# Reading an antibody interface on a tail assembly chaperone

A tyrosine in a loop of the target, a tail assembly chaperone, makes this site distinctive. The starting antibody Fv gathers greasy CDR-H2 side chains around its ring, while the neighbouring helices offer further aromatic rings and many acidic groups. Every structure and outcome here is a prediction, with no affinity measurement behind it.

The target: MSSKSIEDRKAALFARTSTPVLLQSAATLEALSSPTADQRMVRAWTFDEIERRVGKITLDEEPEFERVYDETDSYLAALVALRPQLAK

The starting antibody: VH: QVQLVQSGAEVKKPGASVKVSCKASGYTKKFTILNWVRQAPGQGLEWMGWIFPHLEITNYAQKVQGRVTMTADTSTSTAYMDLRSLRSDDTAVYYCARNGLLENDGTVSVTDVWGQGTTVTVSS VL: DIVMTQTPLSLSVTPGQPASISCKSSQSLLHSNGKTYLYWYLQKPGQPPQLLIYEVSNRFSGVPDRFSGSGSGTDFTLKISRVEAEDVGIYYCMQRLVYPLTFGQGTKVEIK

The two are predicted to dock like this:
């Protein structure tokens, strides 16, 4: 019911979205202080799609990811630090 | 100092869904991942996935991908695991856990905190 | 997925005697950073698992020194120098090198 339907909706949502546009959206969504339920859903889906494109953080990457996250208060900044192809 | 308190036992029919809650108390580091692990009766431990509660970013085990949704409500410090399309082999004790090894400016910090477990029984 | 295999699956030990549990992984748990991501847990009756040993040989806070871990690559051992009544439960090894996190089948330790 189901996981396929959800994954299909995510894929359709992002099918034509360039990575730079996706990063801009992620930055905006991360900065929200009191997101609505719909904004939280789109935020989670946006980060999930970015990670689908560049790979989820691996166990050996977690210490460096945490270090950058603690310094910046940003998941996106930490992800970009470990995925430099996103910085361009 | 951190405690994880889970919701009570559930009895479900095949095809139903279950949503287990896990409430955190006490202080933790800014970057916190919460793992979900289950244990079928008389069997070992099986990792189901993790959530980063602040943004609800998740990583699910392949075996449950598509049937599980992990969410969080940071205002109540509560995480949730929703497992759908239940089968008899989903009968298990479900744990939330904060466990990891972190290095911070040359200092090693190890955490190991588990919830008390939530028994989910799926029977016809 | 990395398969973790424990032997024996069950131990019956006279109080005060040593116990030894073996864990083998289907591939090396040594990372290029020099660390080996092998962990040991104890699940006492009616309780959630609790960490005993992290990264092969390091005792977690509060764990008695009668517990020791050793090994490298794919072969690991947990030793209890003198088993006490409070050590009864199921011992699991676990790897944290790659997702999914995987556990051994467990070794039940009981007092005879």
């Amino acid at each position: 019911m189901s996981s396929k339907s959800i994954e299909d909706r995510k894929a359709a949502l992002f099918a034509r979205t360039s990575t730079p546009v996706l990063l801009q959206s992620a930055a905006t969504l991360e900065a929200l202080s009191s997101p609505t339920a719909d904004q939280r859903m789109v935020r989670a889906w946006t980060f999930d799609e970015i990670e689908r494109r560049v790979g989820k953080i691996t166990l050996d990457e977690e210490p460096e990811f945490e270090r950058v996250y603690d310094e910046t208060d940003s998941y996106l900044a930490a992800l970009v630090a470990l995925r430099p192809q996103l910085a361009k | 100092q951190v405690q994880l308190v889970q919701s009570g036992a559930e009895v479900k029919k095949p095809g139903a869904s279950v949503k287990v809650s896990c409430k955190a108390s006490g202080y933790t580091k800014k970057f916190t991942i919460l793992n979900w692990v289950r244990q079928a009766p008389g069997q070992g431990l099986e990792w189901m996935g993790w959530i980063f509660p602040h943004l609800e970013i998740t990583n699910y085990a392949q075996k449950v991908q598509g049937r599980v949704t992990m969410t969080a409500d940071t205002s109540t410090s509560t995480a949730y695991m929703d497992l759908r399309s239940l089968r008899s082999d989903d009968t298990a004790v479900y744990y939330c856990a904060r466990n990891g090894l972190l290095e911070n400016d040359g200092t090693v910090s190890v955490t190991d905190v588990w919830g008390q477990g939530t028994t989910v029984t799926v029977s016809s | 997925d990395i398969v973790m295999t424990q032997t024996p699956l069950s131990l019956s030990v006279t109080p005060g005697q040593p116990a030894s549990i073996s864990c083998k992984s289907s591939q090396s748990l040594l990372h290029s950073n020099g660390k080996t991501y092998l962990y040991w847990y104890l699940q006492k009756p009616g309780q959630p698992p609790q960490l005993l040993i992290y990264e092969v040989s390091n005792r977690f806070s509060g764990v008695p020194d009668r517990f020791s871990g050793s090994g490298s690559g794919t072969d690991f051992t947990l030793k209890i120098s003198r088993v006490e009544a409070e050590d009864v439960g199921i011992y699991y090894c676990m790897q944290r090198l790659v997702y999914p996190l995987t556990f051994g089948q467990g070794t039940k330790v009981e007092i005879k």

Numbering runs sequentially along each chain, without an antibody scheme. Antibody residues are marked heavy or light, and all others belong to the target. Each candidate carries swaps chosen by a script and is compared with the parent, the best design so far.

## Heavy tryptophan 50 to asparagine, heavy leucine 55 to phenylalanine

In CDR-H2, heavy Trp50 grazes Tyr75, while heavy Leu55 nestles against Glu30, Arg43, Phe47 and Tyr75. What happens when the first loses its rings and the second gains one?

The candidate is a far poorer predicted binder, with no reliable placement on the target. The large tryptophan may support the loop, but either swap could be responsible.

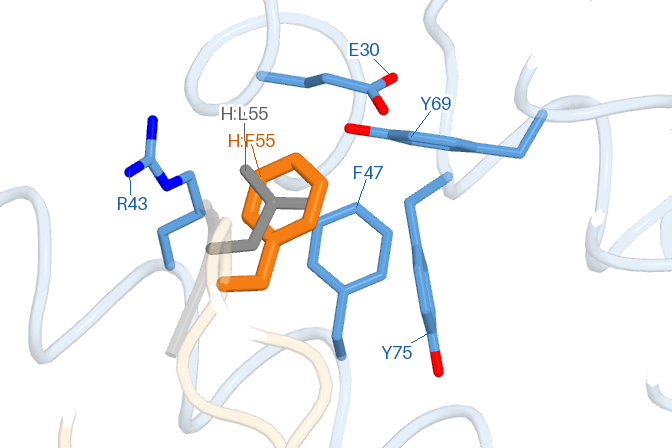
Heavy leucine 55 to phenylalanine near Glu30, Arg43, Phe47 and Tyr75, with the old side chain gray, the new one orange and target residues blue. Each close-up shows one of several predicted models, with close polar atoms joined by dashes; the text follows the consensus of the predictions, so the two can differ.

## Heavy phenylalanine 31 to asparagine, light leucine 97 to isoleucine

Heavy Phe31 in CDR-H1 lies against Phe65, Glu66 and Tyr69, and light Leu97 brushes Leu59. How do a small amide and a leucine isomer compare?

The prediction is about level, and the parent stays. Heavy Asn31 only skims Tyr69, and light Ile97 still brushes Leu59. The ring's packing seems to be worth less than it looks.

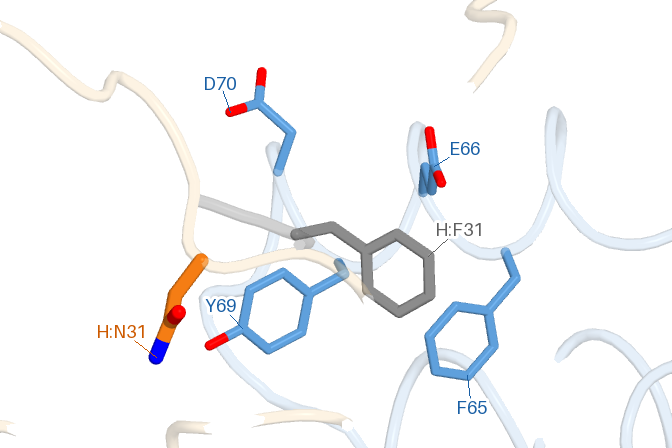
Heavy phenylalanine 31 to asparagine, with Phe65, Glu66, Tyr69 and Asp70.

## Heavy asparagine 59 to isoleucine, light histidine 31 to phenylalanine

Heavy Asn59 rests on Lys56, and light His31 in CDR-L1 packs against Asp60 and hydrogen-bonds to it. What if both become hydrophobic?

This candidate comes out far behind in the prediction, and its pose is uncertain. Phenylalanine cannot hydrogen-bond to Asp60 as histidine does, a plausible cost, though the isoleucine may contribute.

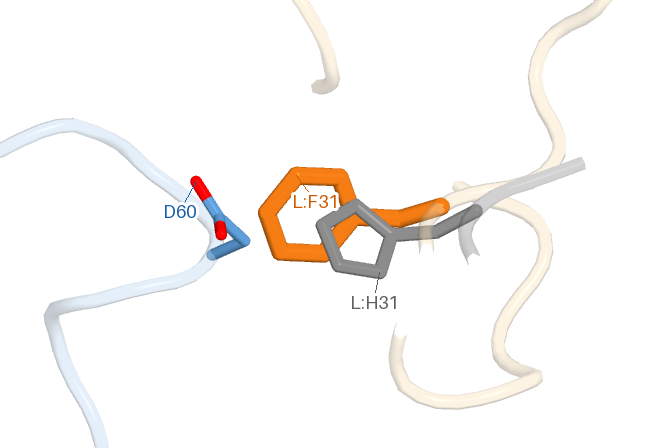
Light histidine 31 to phenylalanine beside Asp60.

## Heavy phenylalanine 52 to threonine, light tyrosine 99 to asparagine

Heavy Phe52 in CDR-H2 contacts Tyr69 and Tyr75. Light Tyr99 in CDR-L3 leans on Leu59 and hydrogen-bonds to Glu62. How do small polar side chains fare in their places?

They make a much poorer predicted binder, with no convincing complex. Both are probably too short to reach the old partners, but their effects cannot be separated.

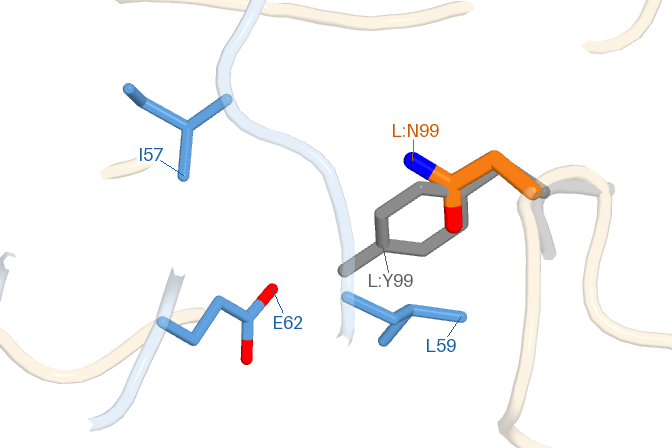
Light tyrosine 99 to asparagine, with Ile57, Leu59 and Glu62.

## Heavy chain unchanged, light histidine 31 to aspartate

Light His31 is the hydrogen-bonding partner of Asp60. What does an acid do in that role?

The design falls far behind in the prediction and finds no dependable pose. This lone swap likely replaces a hydrogen bond with repulsion between carboxylates. Like the phenylalanine earlier, aspartate has no side-chain donor to offer Asp60.

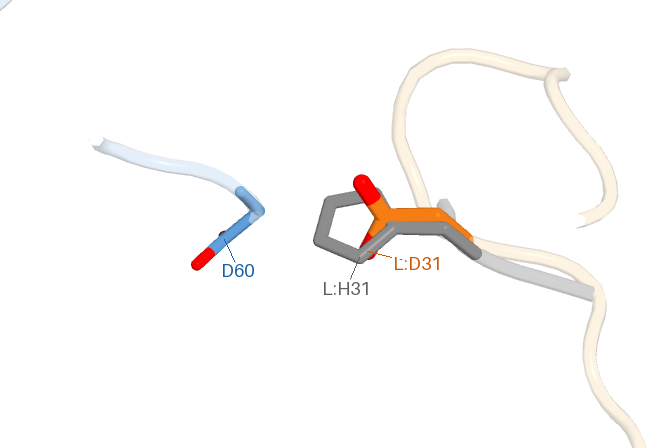
Light histidine 31 to aspartate beside Asp60.

## Heavy phenylalanine 52 to isoleucine

Heavy Phe52 presents its ring to Tyr69 and Tyr75. Will a branched aliphatic side chain serve as well?

The result is a far poorer predicted binder that cannot be docked with confidence. Hydrophobicity alone is apparently not enough. Isoleucine is shorter and lacks a flat face, so reach and shape probably matter here.

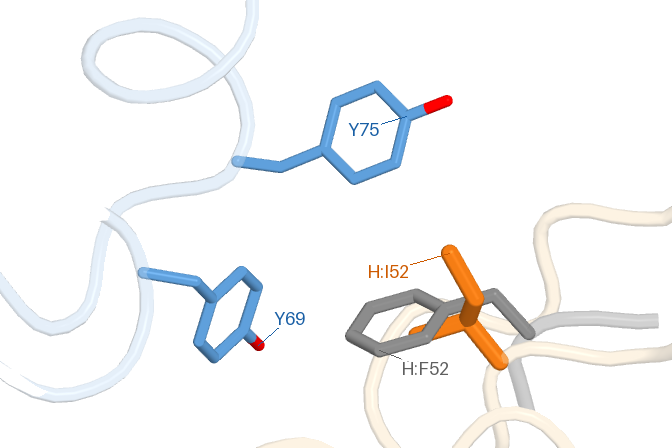
Heavy phenylalanine 52 to isoleucine, with Tyr69 and Tyr75.

## Heavy leucine 55 to tyrosine, heavy asparagine 59 to aspartate

Heavy Leu55 sits among Glu30, Arg43, Phe47 and Tyr75, and heavy Asn59 lies on Lys56. What do a phenol and a negative charge bring?

The candidate comes out behind in the prediction. Heavy Tyr55 hydrogen-bonds to Glu30 and packs against it, Arg43 and Tyr75, but no longer against Phe47. Heavy Asp59 hardly meets Lys56, and heavy Glu56 loses its salt bridge to Arg40. These losses may outweigh the new bond, whichever swap causes them.

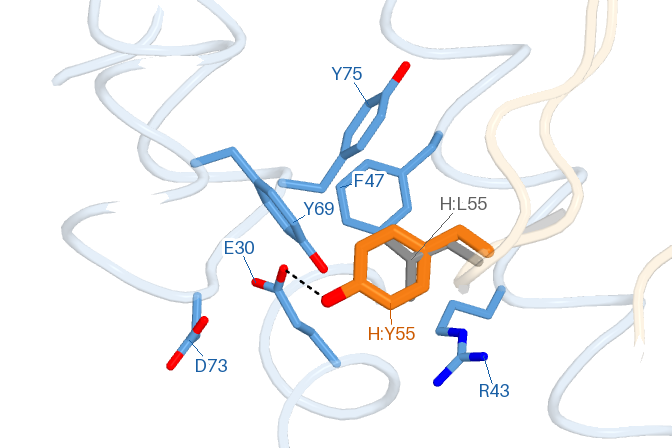
Heavy leucine 55 to tyrosine, with Glu30, Arg43, Phe47 and Tyr75.

## Heavy lysine 30 to methionine, light arginine 96 to tyrosine

Heavy Lys30 lies along Tyr69, bonds to the Asp70 backbone and pairs with Asp73. Light Arg96 touches Leu59 and pairs with Glu62. What follows when both become neutral?

A much poorer predicted binder follows, with no trustworthy pose. Neither replacement can form a salt bridge, which probably matters on so acidic a surface, though each one's share is unknown.

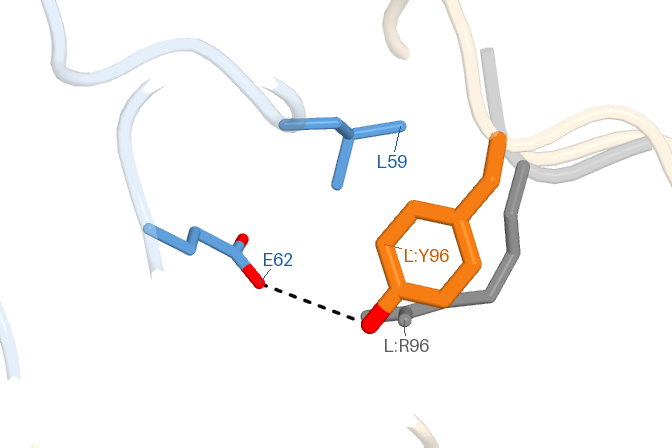
Light arginine 96 to tyrosine, with Leu59 and Glu62.

## Heavy phenylalanine 52 to tyrosine, heavy leucine 55 to tyrosine

Heavy Phe52 touches Tyr69 and Tyr75, and heavy Leu55 shares Tyr75 while reaching Glu30, Arg43 and Phe47. How does the site take a tyrosine at each?

The pair lands far behind in the prediction, without a settled pose. Heavy Tyr55 has already appeared in a docked complex, so suspicion falls on the hydroxyl added at heavy position 52, or on crowding between the rings.

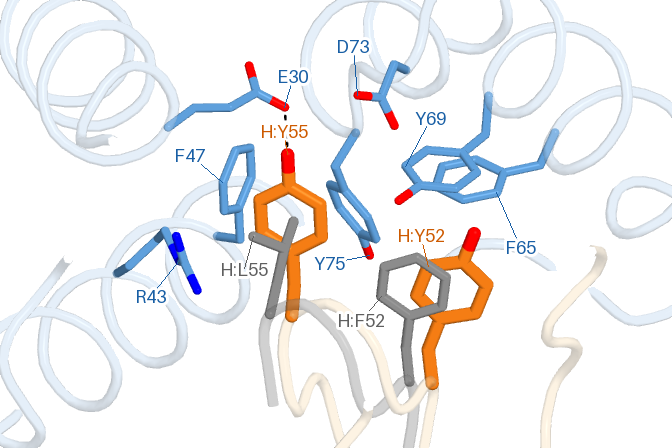
Heavy leucine 55 to tyrosine and heavy phenylalanine 52 to tyrosine, with Glu30, Phe47, Tyr69 and Tyr75.

## Light arginine 96 to isoleucine

Light Arg96 in CDR-L3 combines packing on Leu59 with a salt bridge to Glu62. How does a purely hydrophobic side chain compare?

It gives a far poorer predicted binder, whose placement is unresolved. This time the arginine is the only residue changed. With both isoleucine and tyrosine faring badly here, its long reach and positive charge look important.

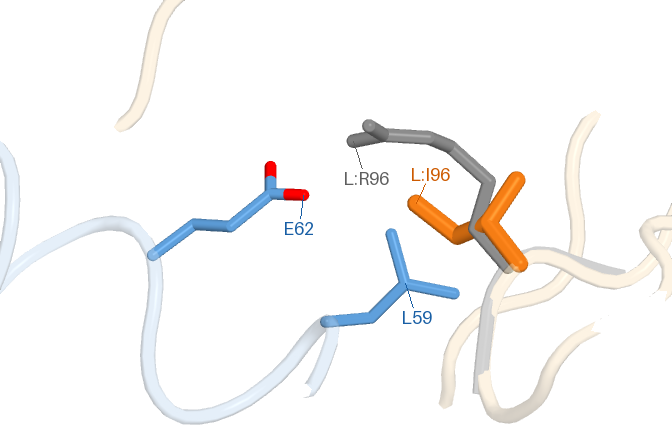
Light arginine 96 to isoleucine, with Leu59 and Glu62.

## Heavy phenylalanine 31 to isoleucine

Heavy Phe31 covers parts of Phe65, Glu66 and Tyr69. What does isoleucine do in its place?

The candidate comes out ahead in the prediction and becomes the parent. Heavy Ile31 makes no lasting contact with the target, but its neighbour, heavy Thr32, now hydrogen-bonds to Glu66 and packs against Glu66 and Tyr69. The gain seems indirect, with CDR-H1 settling so that a different residue meets the helix.

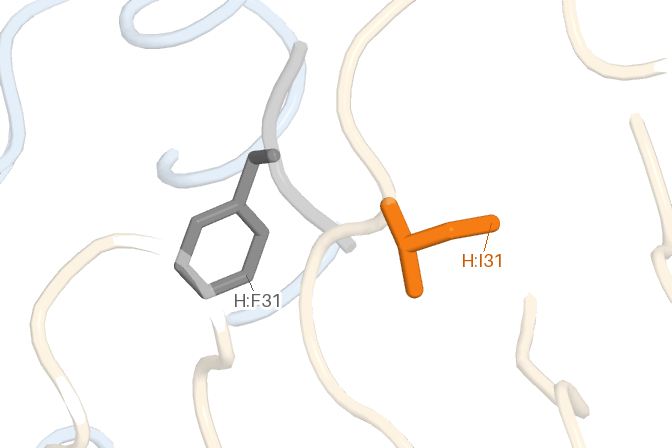
Heavy phenylalanine 31 to isoleucine, with no target residue close enough to be drawn.

## Heavy leucine 102 to isoleucine, light valine 98 to alanine

Heavy Leu102 in CDR-H3 packs against Glu66, and light Val98 grazes Leu59. Do such conservative swaps register?

They do, giving a poorer predicted binder. Heavy Ile102 now only brushes Glu66, while light Ala98 keeps a faint contact with Leu59. Moving the branch nearer the backbone may loosen the packing, though the alanine cannot be cleared.

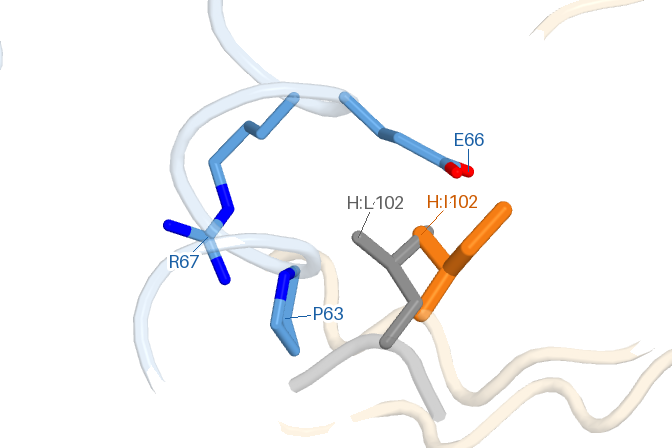
Heavy leucine 102 to isoleucine, with Pro63, Glu66 and Arg67.

## Heavy leucine 55 to tyrosine, heavy glycine 100 to serine

Heavy Leu55 still contacts Glu30, Arg43, Phe47 and Tyr75, while heavy Gly100 in CDR-H3 has no steady partner. What do tyrosine and serine do together?

They yield a far better predicted binder, and both pass into the new parent. Heavy Tyr55 keeps all the leucine's partners, adds Tyr69 and hydrogen-bonds to Glu30. Heavy Ser100 just reaches Glu66 and may steady its loop.

A phenol suits a pocket of aromatic rings with an acid alongside. Yet the same tyrosine appears in earlier losing candidates, so its benefit seems to depend on context, and neither swap earns the credit alone.

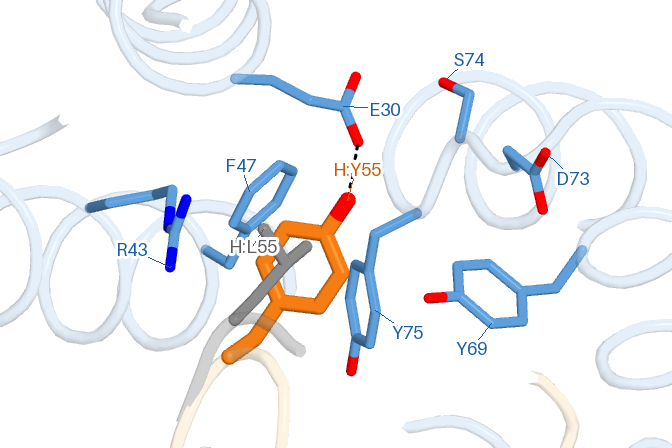
Heavy leucine 55 to tyrosine, with Glu30, Arg43, Phe47, Tyr69 and Tyr75.

## Heavy lysine 29 to threonine, heavy valine 108 to leucine

In this parent, heavy Lys29 only skims Asp73, and heavy Val108 in CDR-H3 only skims Pro63. How much do swaps at such marginal positions matter?

The candidate drops far behind in the prediction, with no credible pose. The old contacts do not explain so large an effect. Lost positive charge near an acidic patch is one possibility, and altered loop shape is another.

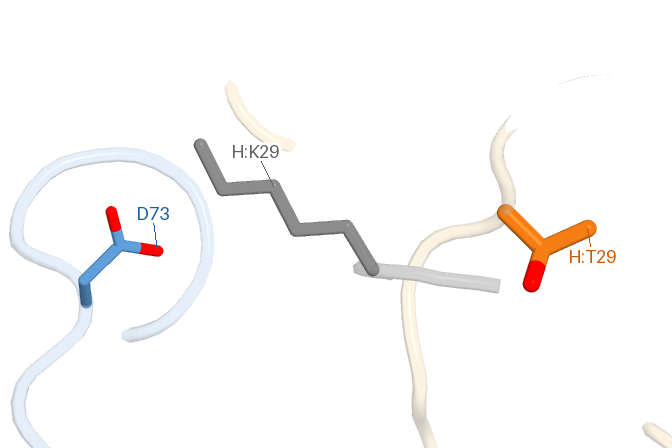
Heavy lysine 29 to threonine near Asp73.

## Heavy lysine 30 to isoleucine, heavy leucine 101 to methionine

Heavy Lys30 hydrogen-bonds to the Asp70 backbone, and heavy Leu101 lies across Pro63, Glu66 and Arg67. What happens with isoleucine and methionine in these places?

The design is a much poorer predicted binder, and the antibody shifts on the target. Heavy Ile30 has no stable contact, heavy Met101 merely grazes Lys56, and heavy Thr32 leaves Tyr69. The old pair probably helps hold the antibody along this helix.

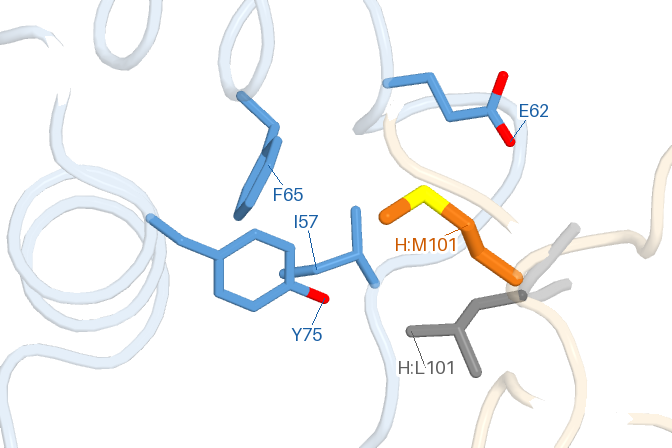
Heavy leucine 101 to methionine, with Ile57, Glu62, Phe65 and Tyr75.

## Heavy tyrosine 55 to glutamate, heavy valine 108 to leucine

Heavy Tyr55 bonds to Glu30 and packs against Arg43, Phe47, Tyr69 and Tyr75, while heavy Val108 brushes Pro63. How does an acid fare in the pocket, alongside the larger leucine?

The candidate comes out behind in the prediction. Heavy Glu55 hydrogen-bonds to Arg43, Tyr69 and the Tyr75 backbone, but loses Phe47 and brings its charge close to Glu30. Heavy Leu108 makes no steady contact.

Elsewhere, heavy Lys29 and heavy Lys30 gain bonds to the target backbone, and heavy Glu56 pairs with Arg43. Repulsion and lost packing plausibly outweigh these additions, although the leucine may share the cost.

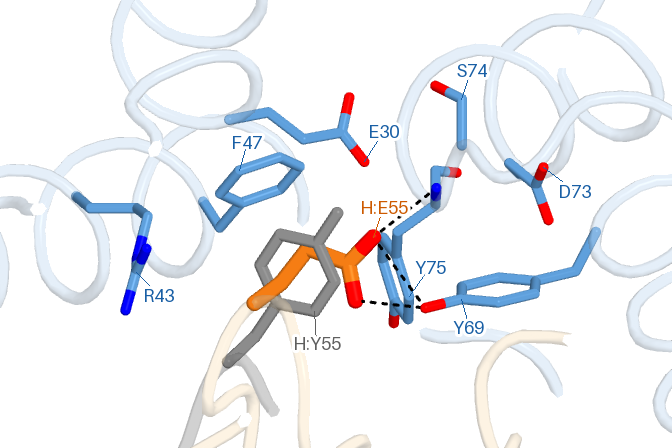
Heavy tyrosine 55 to glutamate, with Glu30, Arg43, Phe47, Tyr69 and Tyr75.

## Heavy phenylalanine 52 to arginine, heavy asparagine 99 to glutamate

Heavy Phe52 now contacts Phe65, Tyr69 and Tyr75, and heavy Asn99 lightly touches Glu62 and Glu66. What comes of adding opposite charges?

The prediction is essentially unchanged, so the parent stays. Heavy Arg52, long and flat-ended, packs against Phe65 and Tyr75 and forms a salt bridge with Glu62, while heavy Glu99 remains marginal. However, light Arg96 and light Tyr99 lose their bonds to Glu62, and heavy Thr32 trades Tyr69 for Phe65. Glu62 seems to change partners for no net gain.

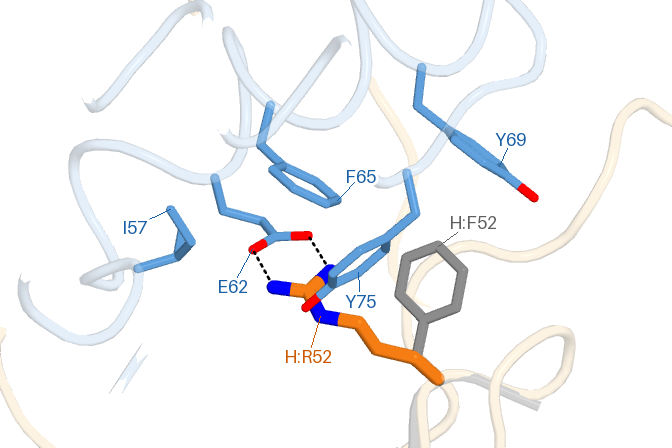
Heavy phenylalanine 52 to arginine, with Glu62, Phe65, Tyr69 and Tyr75.

## Heavy threonine 32 to asparagine, heavy histidine 54 to asparagine

Heavy Thr32 packs against Glu66 and Tyr69, and heavy His54 has a backbone hydrogen bond to Arg43. What does an amide do at each?

The candidate is a better predicted binder, and both swaps are kept. Heavy Asn32 retains the packing and hydrogen-bonds to Glu66 and Asp70. Heavy Asn54 keeps the backbone bond and adds a hydrogen bond to Tyr69. Neutral amides probably suit this surface because they donate to acids without repelling them, though neither swap is tested alone.

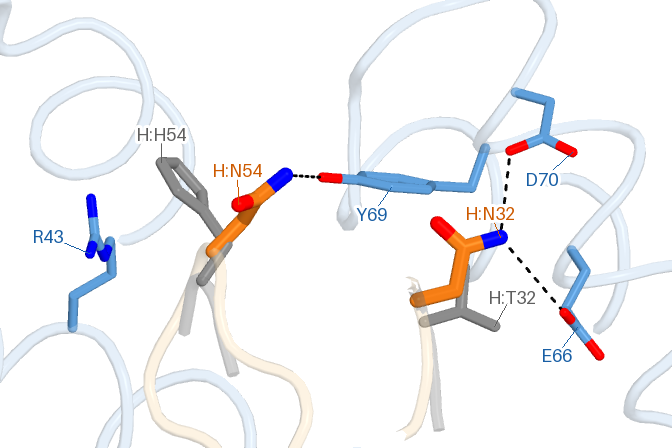
Heavy threonine 32 to asparagine and heavy histidine 54 to asparagine, with Arg43, Glu66, Tyr69 and Asp70.

## What this target wants from a binder

The best design overall is this last candidate: VH: QVQLVQSGAEVKKPGASVKVSCKASGYTKKINILNWVRQAPGQGLEWMGWIFPNYEITNYAQKVQGRVTMTADTSTSTAYMDLRSLRSDDTAVYYCARNSLLENDGTVSVTDVWGQGTTVTVSS VL: DIVMTQTPLSLSVTPGQPASISCKSSQSLLHSNGKTYLYWYLQKPGQPPQLLIYEVSNRFSGVPDRFSGSGSGTDFTLKISRVEAEDVGIYYCMQRLVYPLTFGQGTKVEIK

It carries heavy Ile31, Asn32, Asn54, Tyr55 and Ser100. It is a far better predicted binder than the start, and its interface is modelled with confidence.

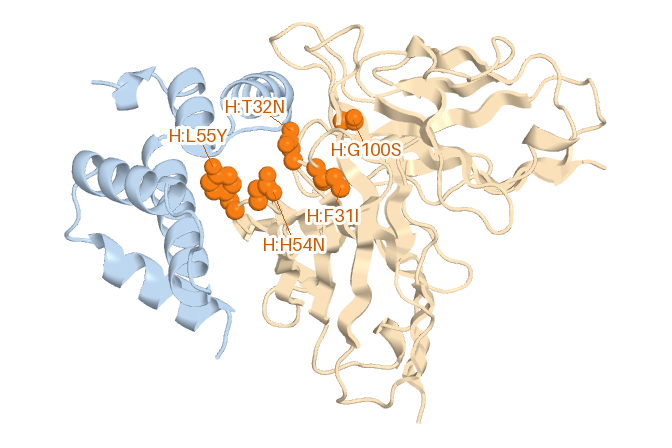
The whole final complex, with the target pale blue, the antibody pale orange and side chains that differ from the start as orange spheres.

The predictions favor a close-fitting CDR-H2 against the aromatic patch of Phe47, Phe65, Tyr69 and Tyr75. That means phenylalanine at heavy position 52, isoleucine at heavy 57 and, in the company of heavy Ser100, a tyrosine at heavy 55 that also reaches Glu30. Heavy Glu56 meets Arg40 alongside.

For the acidic surface, they favor positive charges and hydrogen-bond donors. Heavy Lys29 and Lys30 face Asp70 and Asp73, heavy Asn32 and Ser109 engage Glu66, light His31 holds Asp60, and light Arg96 and Tyr99 share Glu62. Heavy Asn54 bonds to Tyr69, heavy Leu101 lies along the helix at Pro63, and light Leu101 covers Leu59. At heavy position 31, isoleucine is preferred to the ring despite making no steady contact.

The predictions argue against acids facing Asp60 or Glu30, short side chains at heavy position 52, and neutral replacements for the basic residues. They give little reason to add a bond that only takes a partner from another part of the antibody.